# Reading a Binder Interface on a CAP Family Protein

The target is a CAP family protein from the actinobacterium Microtetraspora, and the chain used here may be a single domain of it. CAP proteins form a large, widespread superfamily that includes the pathogenesis-related proteins of plants. The binder is a minibinder of 91 residues. No binding was measured for anything described here: the structures and the effects of every substitution are computed.

Target sequence: MSITLAVPALVSVAGPVESAAAGVSSRLLADDAFQQDCLKAHNTYRARHGVPAMQTSPAIVDWAQQWADHIASTGNFAHRSPNKYGENLHLAASSGGKVAACADAVSAWYNEIKDYDFNDPDNMGSFTKWGLFTQVVWKSSTQLGCARATRTGSSWTTTYIVCNYNPAGNYMGQFGSNVPRPIR

Starting design: MSIEIVFPNSGVNLEAALREALREAGVNVSDEQIERIVAKIREYLRENGYLDDDDDDDDEVNFGELRVYLKFDPEKEEYDVRVESRGFEFQ

The two are predicted to dock like this:
Amino acid sequence: MSITLAVPALVSVAGPVESAAAGVSSRLLADDAFQQDCLKAHNTYRARHGVPAMQTSPAIVDWAQQWADHIASTGNFAHRSPNKYGENLHLAASSGGKVAACADAVSAWYNEIKDYDFNDPDNMGSFTKWGLFTQVVWKSSTQLGCARATRTGSSWTTTYIVCNYNPAGNYMGQFGSNVPRPIR
Amino acid sequence: MSIEIVFPNSGVNLEAALREALREAGVNVSDEQIERIVAKIREYLRENGYLDDDDDDDDEVNFGELRVYLKFDPEKEEYDVRVESRGFEFQ
């Protein structure tokens, strides 16, 4: 009771905090919702495969945001090089201003499971057909960081989604142990 | 790297809309790549009853929201294409 009256930090908090907190709080809340959507989508699919849930890493989020912003500013939709993490990229173009959700990207990546032969997991000749899926469910990847950036043209809104994974997945010879069959 | 194009729920020229979407998104594609992508989309639409068997027209598409998923295959130097359509249904 006395502490409440003794901490008029409300005045100092309201002044600089309102300006910075309003901008930061709104962006942090939107960023938190995006990160929660990315993490939930990944961990839902990972649970189907009986692999451990990942956790969001703020450092990897910052890494992913740098590349998402680079893609949006340059229009060069390409993997980061050099990269210290695994990486999945998604581009979604929509008329009418819709910004793609992270779950949309993760769903598109996971759907490559239809091209994956669990009886021949090290057949690298097909890697380009299923490599986005295998990174989503890669058992040894424990940290996730994703980012989103947009580019607005005259007719289309384009969303670029970058997810980075640590440790990186998709190592030759390790698919059998890191990409188990679905358990449900 | 995956690419999704969400076409509007209205009549559009498929090739022209695809070209514009990719250009605005910064994805450089050749005319030959566009033709191959459009051909695969039209084959899906034909197989699912959205187009007639006459495939020499560049028809407008207007059967609900059309989602096209593209992934470049560097070995073939062409795009793998997957298509989803959400048509109108009575319940």

The site is centered on an exposed target strand, L89 to S94. Greasy and aromatic residues flank it: F77 in a loop, W109 in a helix, and W156 in another loop. Charged residues, among them K98, E112 and K129, lie toward the edges. A binder here meets an open strand backbone, several flat hydrophobic surfaces and scattered charge.

The starting design laid its own strand 1 (S2 to V6) along that target strand, pairing backbone to backbone. M1 sat just ahead of it, near F77 and L89. Helix 1 brought E20, A21, E24 and A25 to the W156 side, while strand 2 placed K71 in a salt bridge with target E112. In each trial, substitutions were made on the incumbent, the best design so far.

## Strand 1 and helix 1

Trial 1 combined M1W + S2F + E24Y, and the trio was predicted to be strongly harmful, so the starting design remained the incumbent. M1 had rested against F77, A78, H79 and L89. S2 had paired with L89 and L91 through its backbone, while its side chain hydrogen-bonded to H90 and W109. E24, on helix 1, had hydrogen-bonded around S154 to W156. With the substitutions, the model gave no trustworthy placement for any of the three. One likely factor is that phenylalanine cannot make the side-chain hydrogen bonds of S2, but the trial does not separate the three changes.

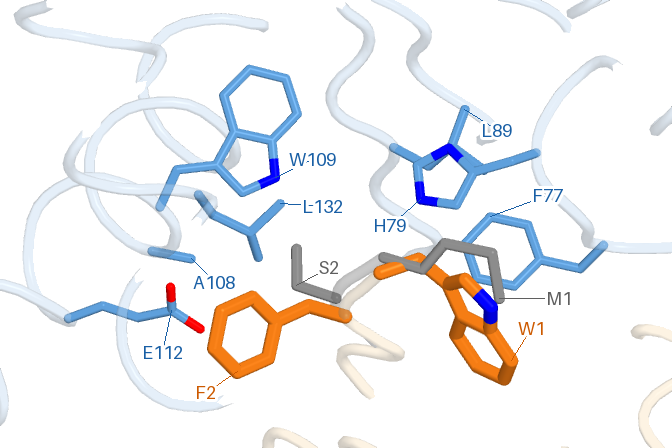
Close-up of M1W and S2F, with the old side chains in gray, the new ones in orange and the target's residues, including F77, L89 and W109, in blue. Throughout, dashed lines are the polar contacts of just the one model drawn; the text follows the consensus of the predictions, so the two can differ.

Trial 2 made a single substitution, V6L, which was predicted to be neutral; the incumbent stayed. Residue 6 lies near the end of strand 1, where V6 paired with the backbone of A93 and sat against S94. L6 kept both contacts and added backbone pairing with S95. The side chains are both aliphatic and close in size, which probably explains the small effect.

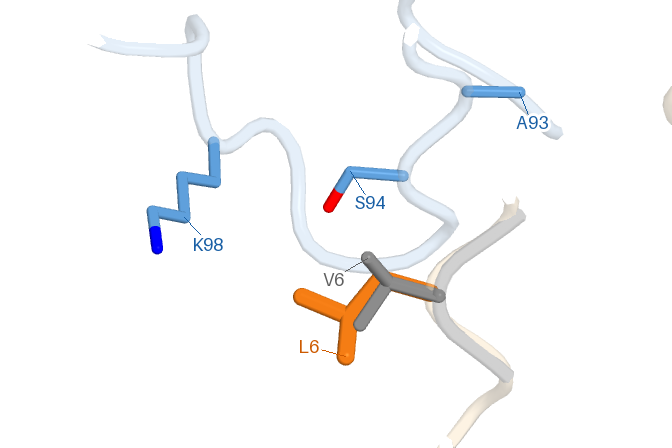
Close-up of V6L beside target residues A93, S94 and K98.

Trial 3 tested M1E alone, and predicted binding was far weaker. The incumbent was kept. M1 had covered a largely greasy patch made by F77, A78, H79 and L89; for E1, the model offered no reliable position. A plausible reason is that a charged carboxylate is poorly suited to a surface that had been covered by a hydrophobic side chain.

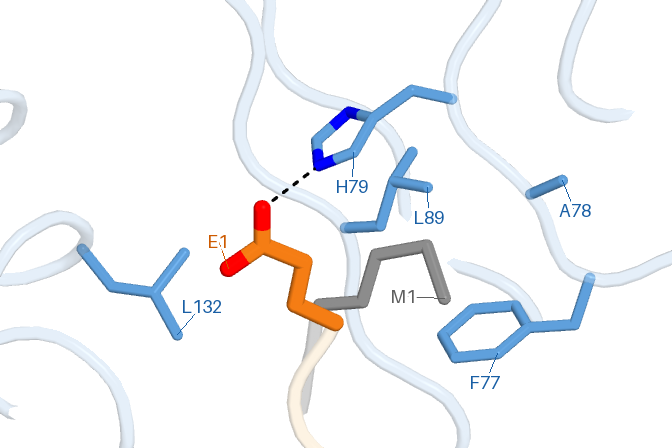
Close-up of M1E, with F77, A78, H79, L89 and L132 of the target drawn.

Trial 4 brought together A25Q + E75F + R82V, and this set was expected to reduce affinity, leaving the incumbent in place. On helix 1, A25 had touched L91 and T158, and its backbone had hydrogen-bonded to Y160. E75, in a loop, had no lasting contact with the target, and R82, on strand 3, came only marginally close to N111 and K114. None of the three new residues was placed with confidence. The longer, polar glutamine may have fitted poorly against L91, though the other two changes could equally have contributed.

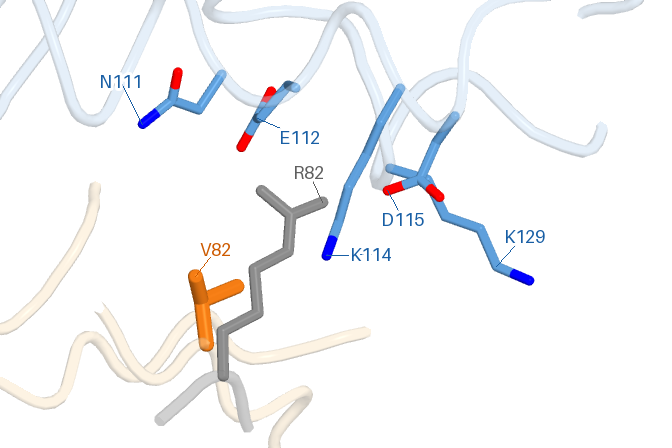
Close-up of R82V, the variant laid onto the earlier design's pose, with N111, E112, K114, D115 and K129 of the target drawn.

Trial 5 joined S2T + E4Q + V6I, and the combination was predicted to be beneficial, becoming the new incumbent. All three residues lie on strand 1. T2 kept the hydrogen bonds of S2 and also settled against A108 and W109. Q4 kept its backbone pairing with L91 and A93 and its contact with A92, but lost the side-chain hydrogen bond that E4 had made to H90. I6 held the same contacts as V6. Threonine's extra methyl group offers a reasonable explanation for the new contact at position 2, yet the benefit belongs to the set, not to any one member.

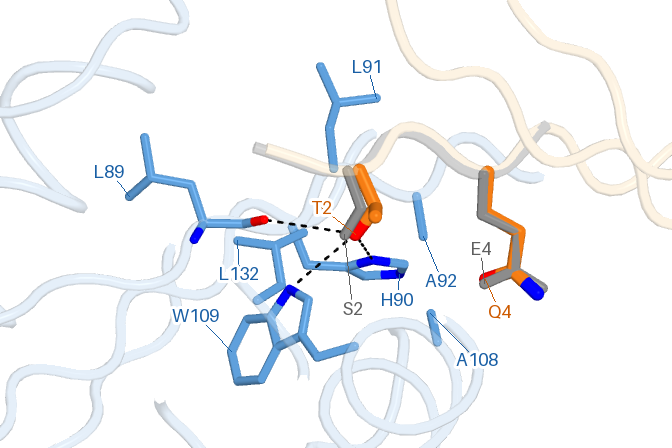
Close-up of S2T and E4Q, with target residues L89, H90, L91, A92, A108, W109 and L132 drawn.

## Strands 2 and 3

Trial 6 changed one residue on strand 3, R82T, and was predicted to destabilize the complex; the incumbent did not change. R82 had made only a glancing approach to N111, and the shorter T82 made no lasting contact at all. Losing the long, positively charged side chain is the obvious difference, but so slight a contact does not fully account for the result.

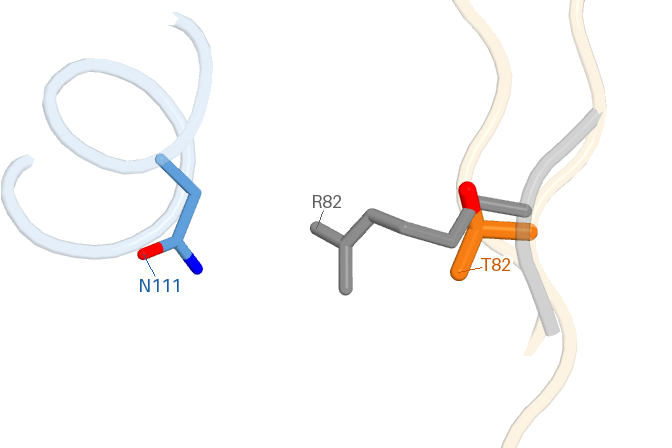
Close-up of R82T beside target residue N111.

Trial 7 placed an aromatic residue on strand 2 with R67F, and predicted binding was stronger. The variant became the incumbent. R67 had stood close to the target's K98, two positive charges side by side. F67 made only light contact with K98, while E20, over on helix 1, gained a contact with S155. Since F67 itself added so little contact, removing the repulsion between like charges is the likeliest explanation.

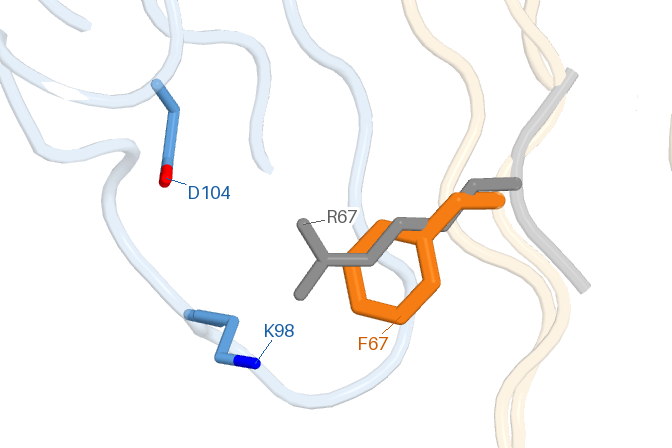
Close-up of R67F, with K98 and D104 of the target drawn.

## Both ends of strand 1

Trial 8 combined I3F + I6V + Q91R and was predicted to be strongly deleterious, so the incumbent carried on. I3 had bridged F77 and L91, whereas F3 touched only F77. V6 preserved the backbone pairing with A93 and the contact with S94, and residue 91, in the loop at the chain's end, met nothing on the target before or after. Q4 also lost a hydrogen bond to H90, a contact that appeared in some models of the incumbent and not in others. The lost contact with L91 suggests that the larger, rigid phenylalanine suited position 3 less well, but the mixture leaves that unproven.

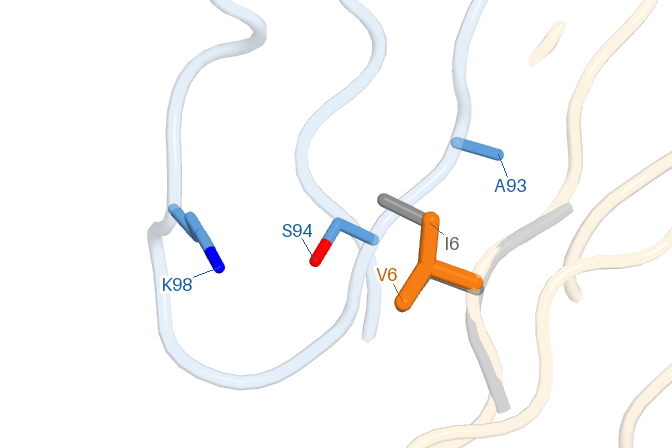
Close-up of I6V beside target residues A93, S94 and K98.

Trial 9 grouped F7L + V27S + E75Q, a set predicted to be severely harmful; the incumbent held its place. F7, at the end of strand 1, lay at the margin of W156, and L7 did the same. V27 and then S27 had a similarly faint contact with L91, as did E75 and then Q75 with G125. Elsewhere, T2 lost its contact with A108, Q4 its hydrogen bond to H90 and E20 its contact with S155, although E20 gained a hydrogen bond to W156. Leucine's lack of an aromatic ring to set against W156 may have mattered, but these modest shifts do not explain so large an effect.

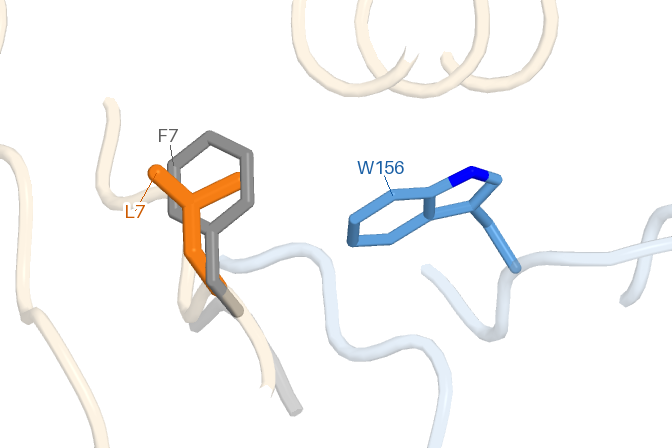
Close-up of F7L beside W156 of the target.

Trial 10 merged I6M + E20Q + F67Y, and predicted binding was much weaker. The incumbent was retained. M6 touched more of the target than I6 had, reaching A92, K98 and A100 as well as A93 and S94. Q20 kept the hydrogen bond to S155 and the contact with W156 but no longer rested against S155, and Y67 stayed as lightly placed near K98 as F67. There were even new contacts elsewhere, including a salt bridge from R86 to the target's D104. The contacts therefore do not explain the result, a useful warning that a longer contact list need not mean a better prediction.

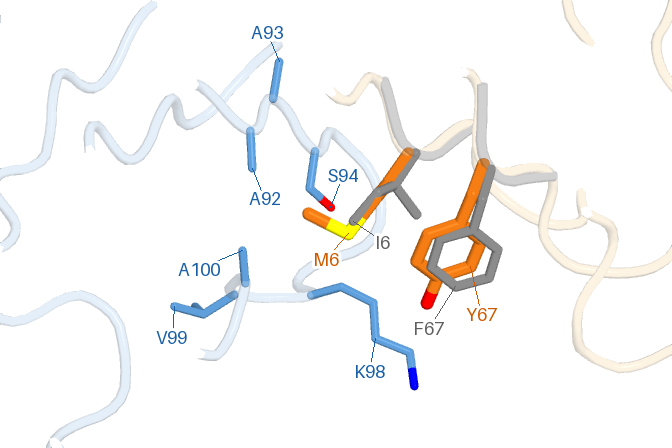
Close-up of I6M and F67Y, with A92, A93, S94, K98, V99 and A100 of the target drawn.

## The helix 1 face

Trial 11 trimmed a side chain with A25G and was predicted to be harmless, without displacing the incumbent. A25 had touched L91 and T158 through its small side chain, and G25 gave up both contacts. The backbone hydrogen bond to Y160 remained. That surviving bond may be why so little changed.

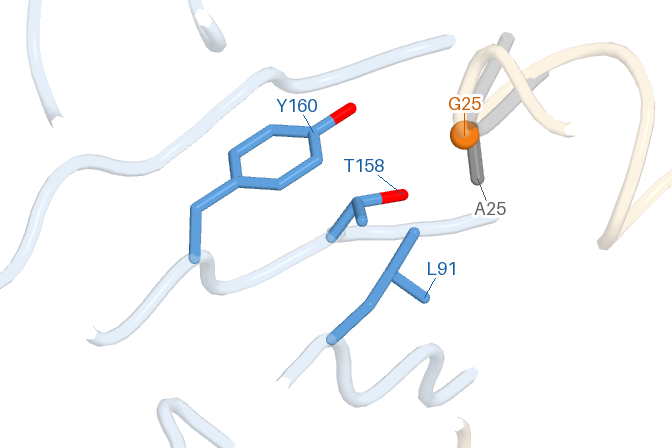
Close-up of A25G, with L91, T158 and Y160 of the target drawn.

Trial 12 reversed a charge with E20R, and this was expected to reduce affinity; the incumbent stayed. E20 had hydrogen-bonded to S155 and sat against S155 and W156. R20 hydrogen-bonded to both S154 and S155 and kept its place on W156, while I3, on strand 1, lost its contact with F77. Because most local contacts survived, the switch from negative to positive charge is a more likely cause than lost hydrogen bonding, though no charged partner on the target was seen.

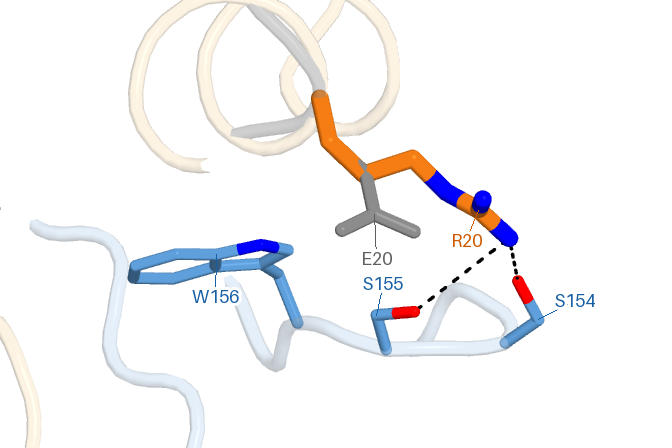
Close-up of E20R beside target residues S154, S155 and W156.

## Strand 1 and the loop after it

Trial 13 united Q4D + I5L + Y69H and was predicted to destabilize the complex badly, so the incumbent went forward unchanged. D4 reproduced every contact of Q4, including those with H90, A92 and the strand backbone. I5 had lain against W156, but L5 lost that contact and only grazed A93. On strand 2, Y69 had rested against A108, and H69 met nothing steadily. Lost hydrophobic contact at W156 and A108 is the most visible change, though the share of each substitution is unknown.

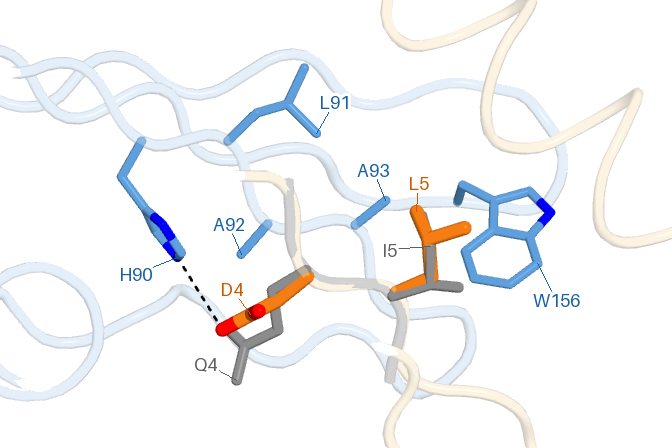
Close-up of Q4D and I5L, with H90, L91, A92, A93 and W156 of the target drawn.

Trial 14 replaced a loop residue with P8A, which was predicted to be neutral, and the incumbent was kept. P8 follows strand 1 and had only skimmed S95. A8 formed a backbone hydrogen bond to S95, and the backbone of I6 joined in with S95 too. Against this, Q4 lost its hydrogen bond to H90, and E20 and E24 lost contacts with S155. Gains and losses may simply have offset each other.

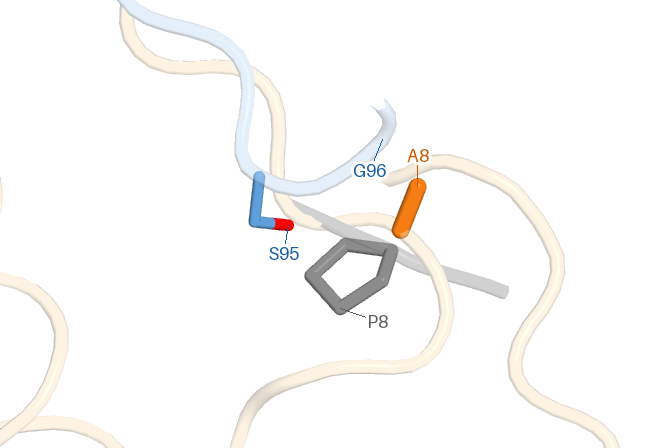
Close-up of P8A beside target residues S95 and G96.

## Helix 1, the loops and position 4

Trial 15 altered helix 1 away from the target with A16E, and predicted binding was essentially unchanged; the incumbent stayed. Neither A16 nor E16 made a lasting contact with the target. With nothing nearby to meet the new charge, a negligible effect is unsurprising.

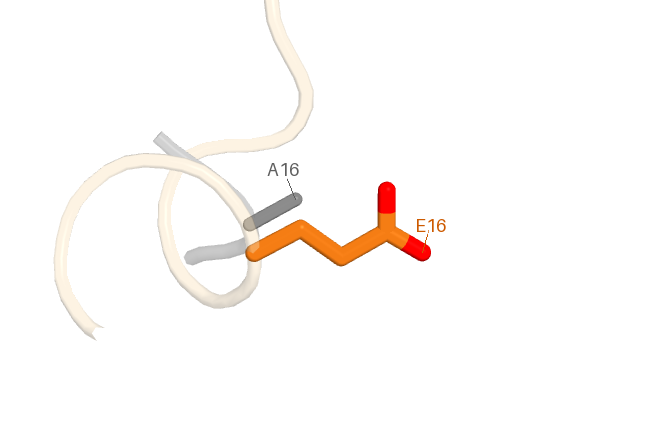
Close-up of A16E, where no target residue is close enough to be drawn.

Trial 16 combined P8A + N13K + A25G, and the set was predicted to be helpful, becoming the incumbent. A8 again formed its backbone hydrogen bond to S95, with I6 pairing there as well. G25 kept its backbone bond to Y160 but lost the alanine's contacts with L91 and T158. K13, in a loop, touched nothing on the target, just like N13. E20 exchanged its contacts with S155 for a hydrogen bond to W156, and Q4 lost its bond to H90. P8A and A25G had each looked neutral alone, and N13K was never tried alone, so the source of the benefit is unresolved.

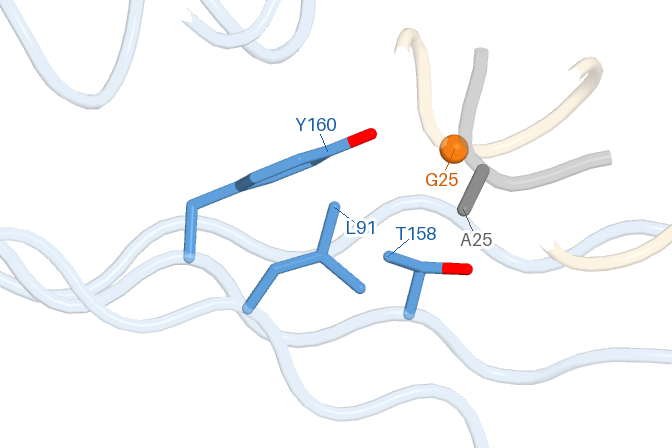
Close-up of A25G in the combined variant, with L91, T158 and Y160 of the target drawn.

Trial 17 restored the starting residue at position 4 with Q4E, and it was predicted to make no real difference, leaving the incumbent as it was. E4 regained a hydrogen bond to H90, while the backbone pairing with L91 and A93 and the contact with A92 continued. That pairing does not depend on the side chain's charge, which may explain why either residue served.

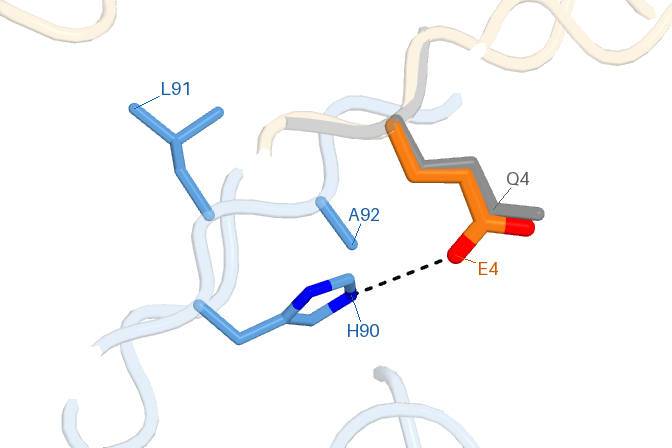
Close-up of Q4E, with H90, L91 and A92 of the target drawn.

The best design overall was the one from trial 16. It differs from the start by S2T, E4Q, V6I, P8A, N13K, A25G and R67F, and its predicted binding is far stronger than the starting design's.

Final design: MTIQIIFANSGVKLEAALREALREGGVNVSDEQIERIVAKIREYLRENGYLDDDDDDDDEVNFGELFVYLKFDPEKEEYDVRVESRGFEFQ

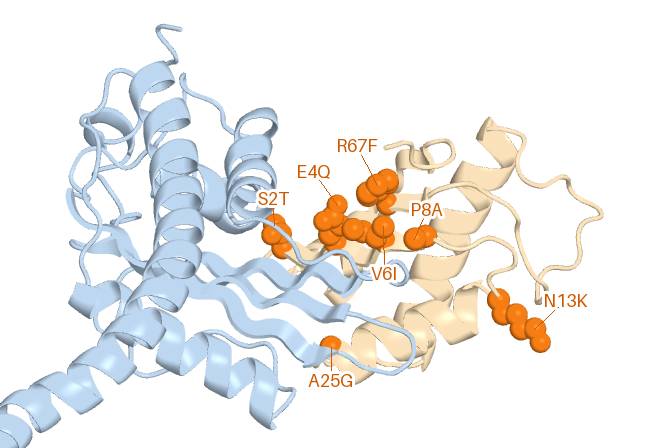
The whole final complex, with the target in pale blue, the binder in pale orange and the side chains that differ from the start shown as orange spheres.

## What this target wants from a binder

The predictions favor a binder strand that pairs with the target's L89 to S95 backbone, with side chains matched to the surfaces on either side. Position 1 should stay hydrophobic, since methionine covers F77 and L89 and glutamate alone was strongly unfavorable. Position 2 suits a small side chain with a hydroxyl group, such as serine or threonine, which can hydrogen-bond near H90 and W109. Isoleucine is the safer choice at positions 3 and 5, and phenylalanine at 7, although their replacements were tested only in mixtures. Position 4 accepts glutamate or glutamine. Position 6 accepts valine, leucine or isoleucine, while methionine appeared only in an unfavorable set. At position 8, alanine can add a backbone bond to S95, but had no clear effect alone.

On helix 1, glutamate is favored at position 20, and arginine there is best avoided. Position 25 should stay small, as alanine or glycine, to keep its backbone near Y160; glutamine is doubtful, having failed only in company.

Toward the edges, charge deserves the closest attention. An uncharged residue at position 67 is preferable to a positive one beside K98. Arginine is worth keeping at position 82, even though its contacts do not show why. In the final model, E65 pairs with K98, K71 with E112 and D80 with K129. These salt bridges were never tested by substitution, but they follow the same rule: place opposite charges together and keep like charges apart.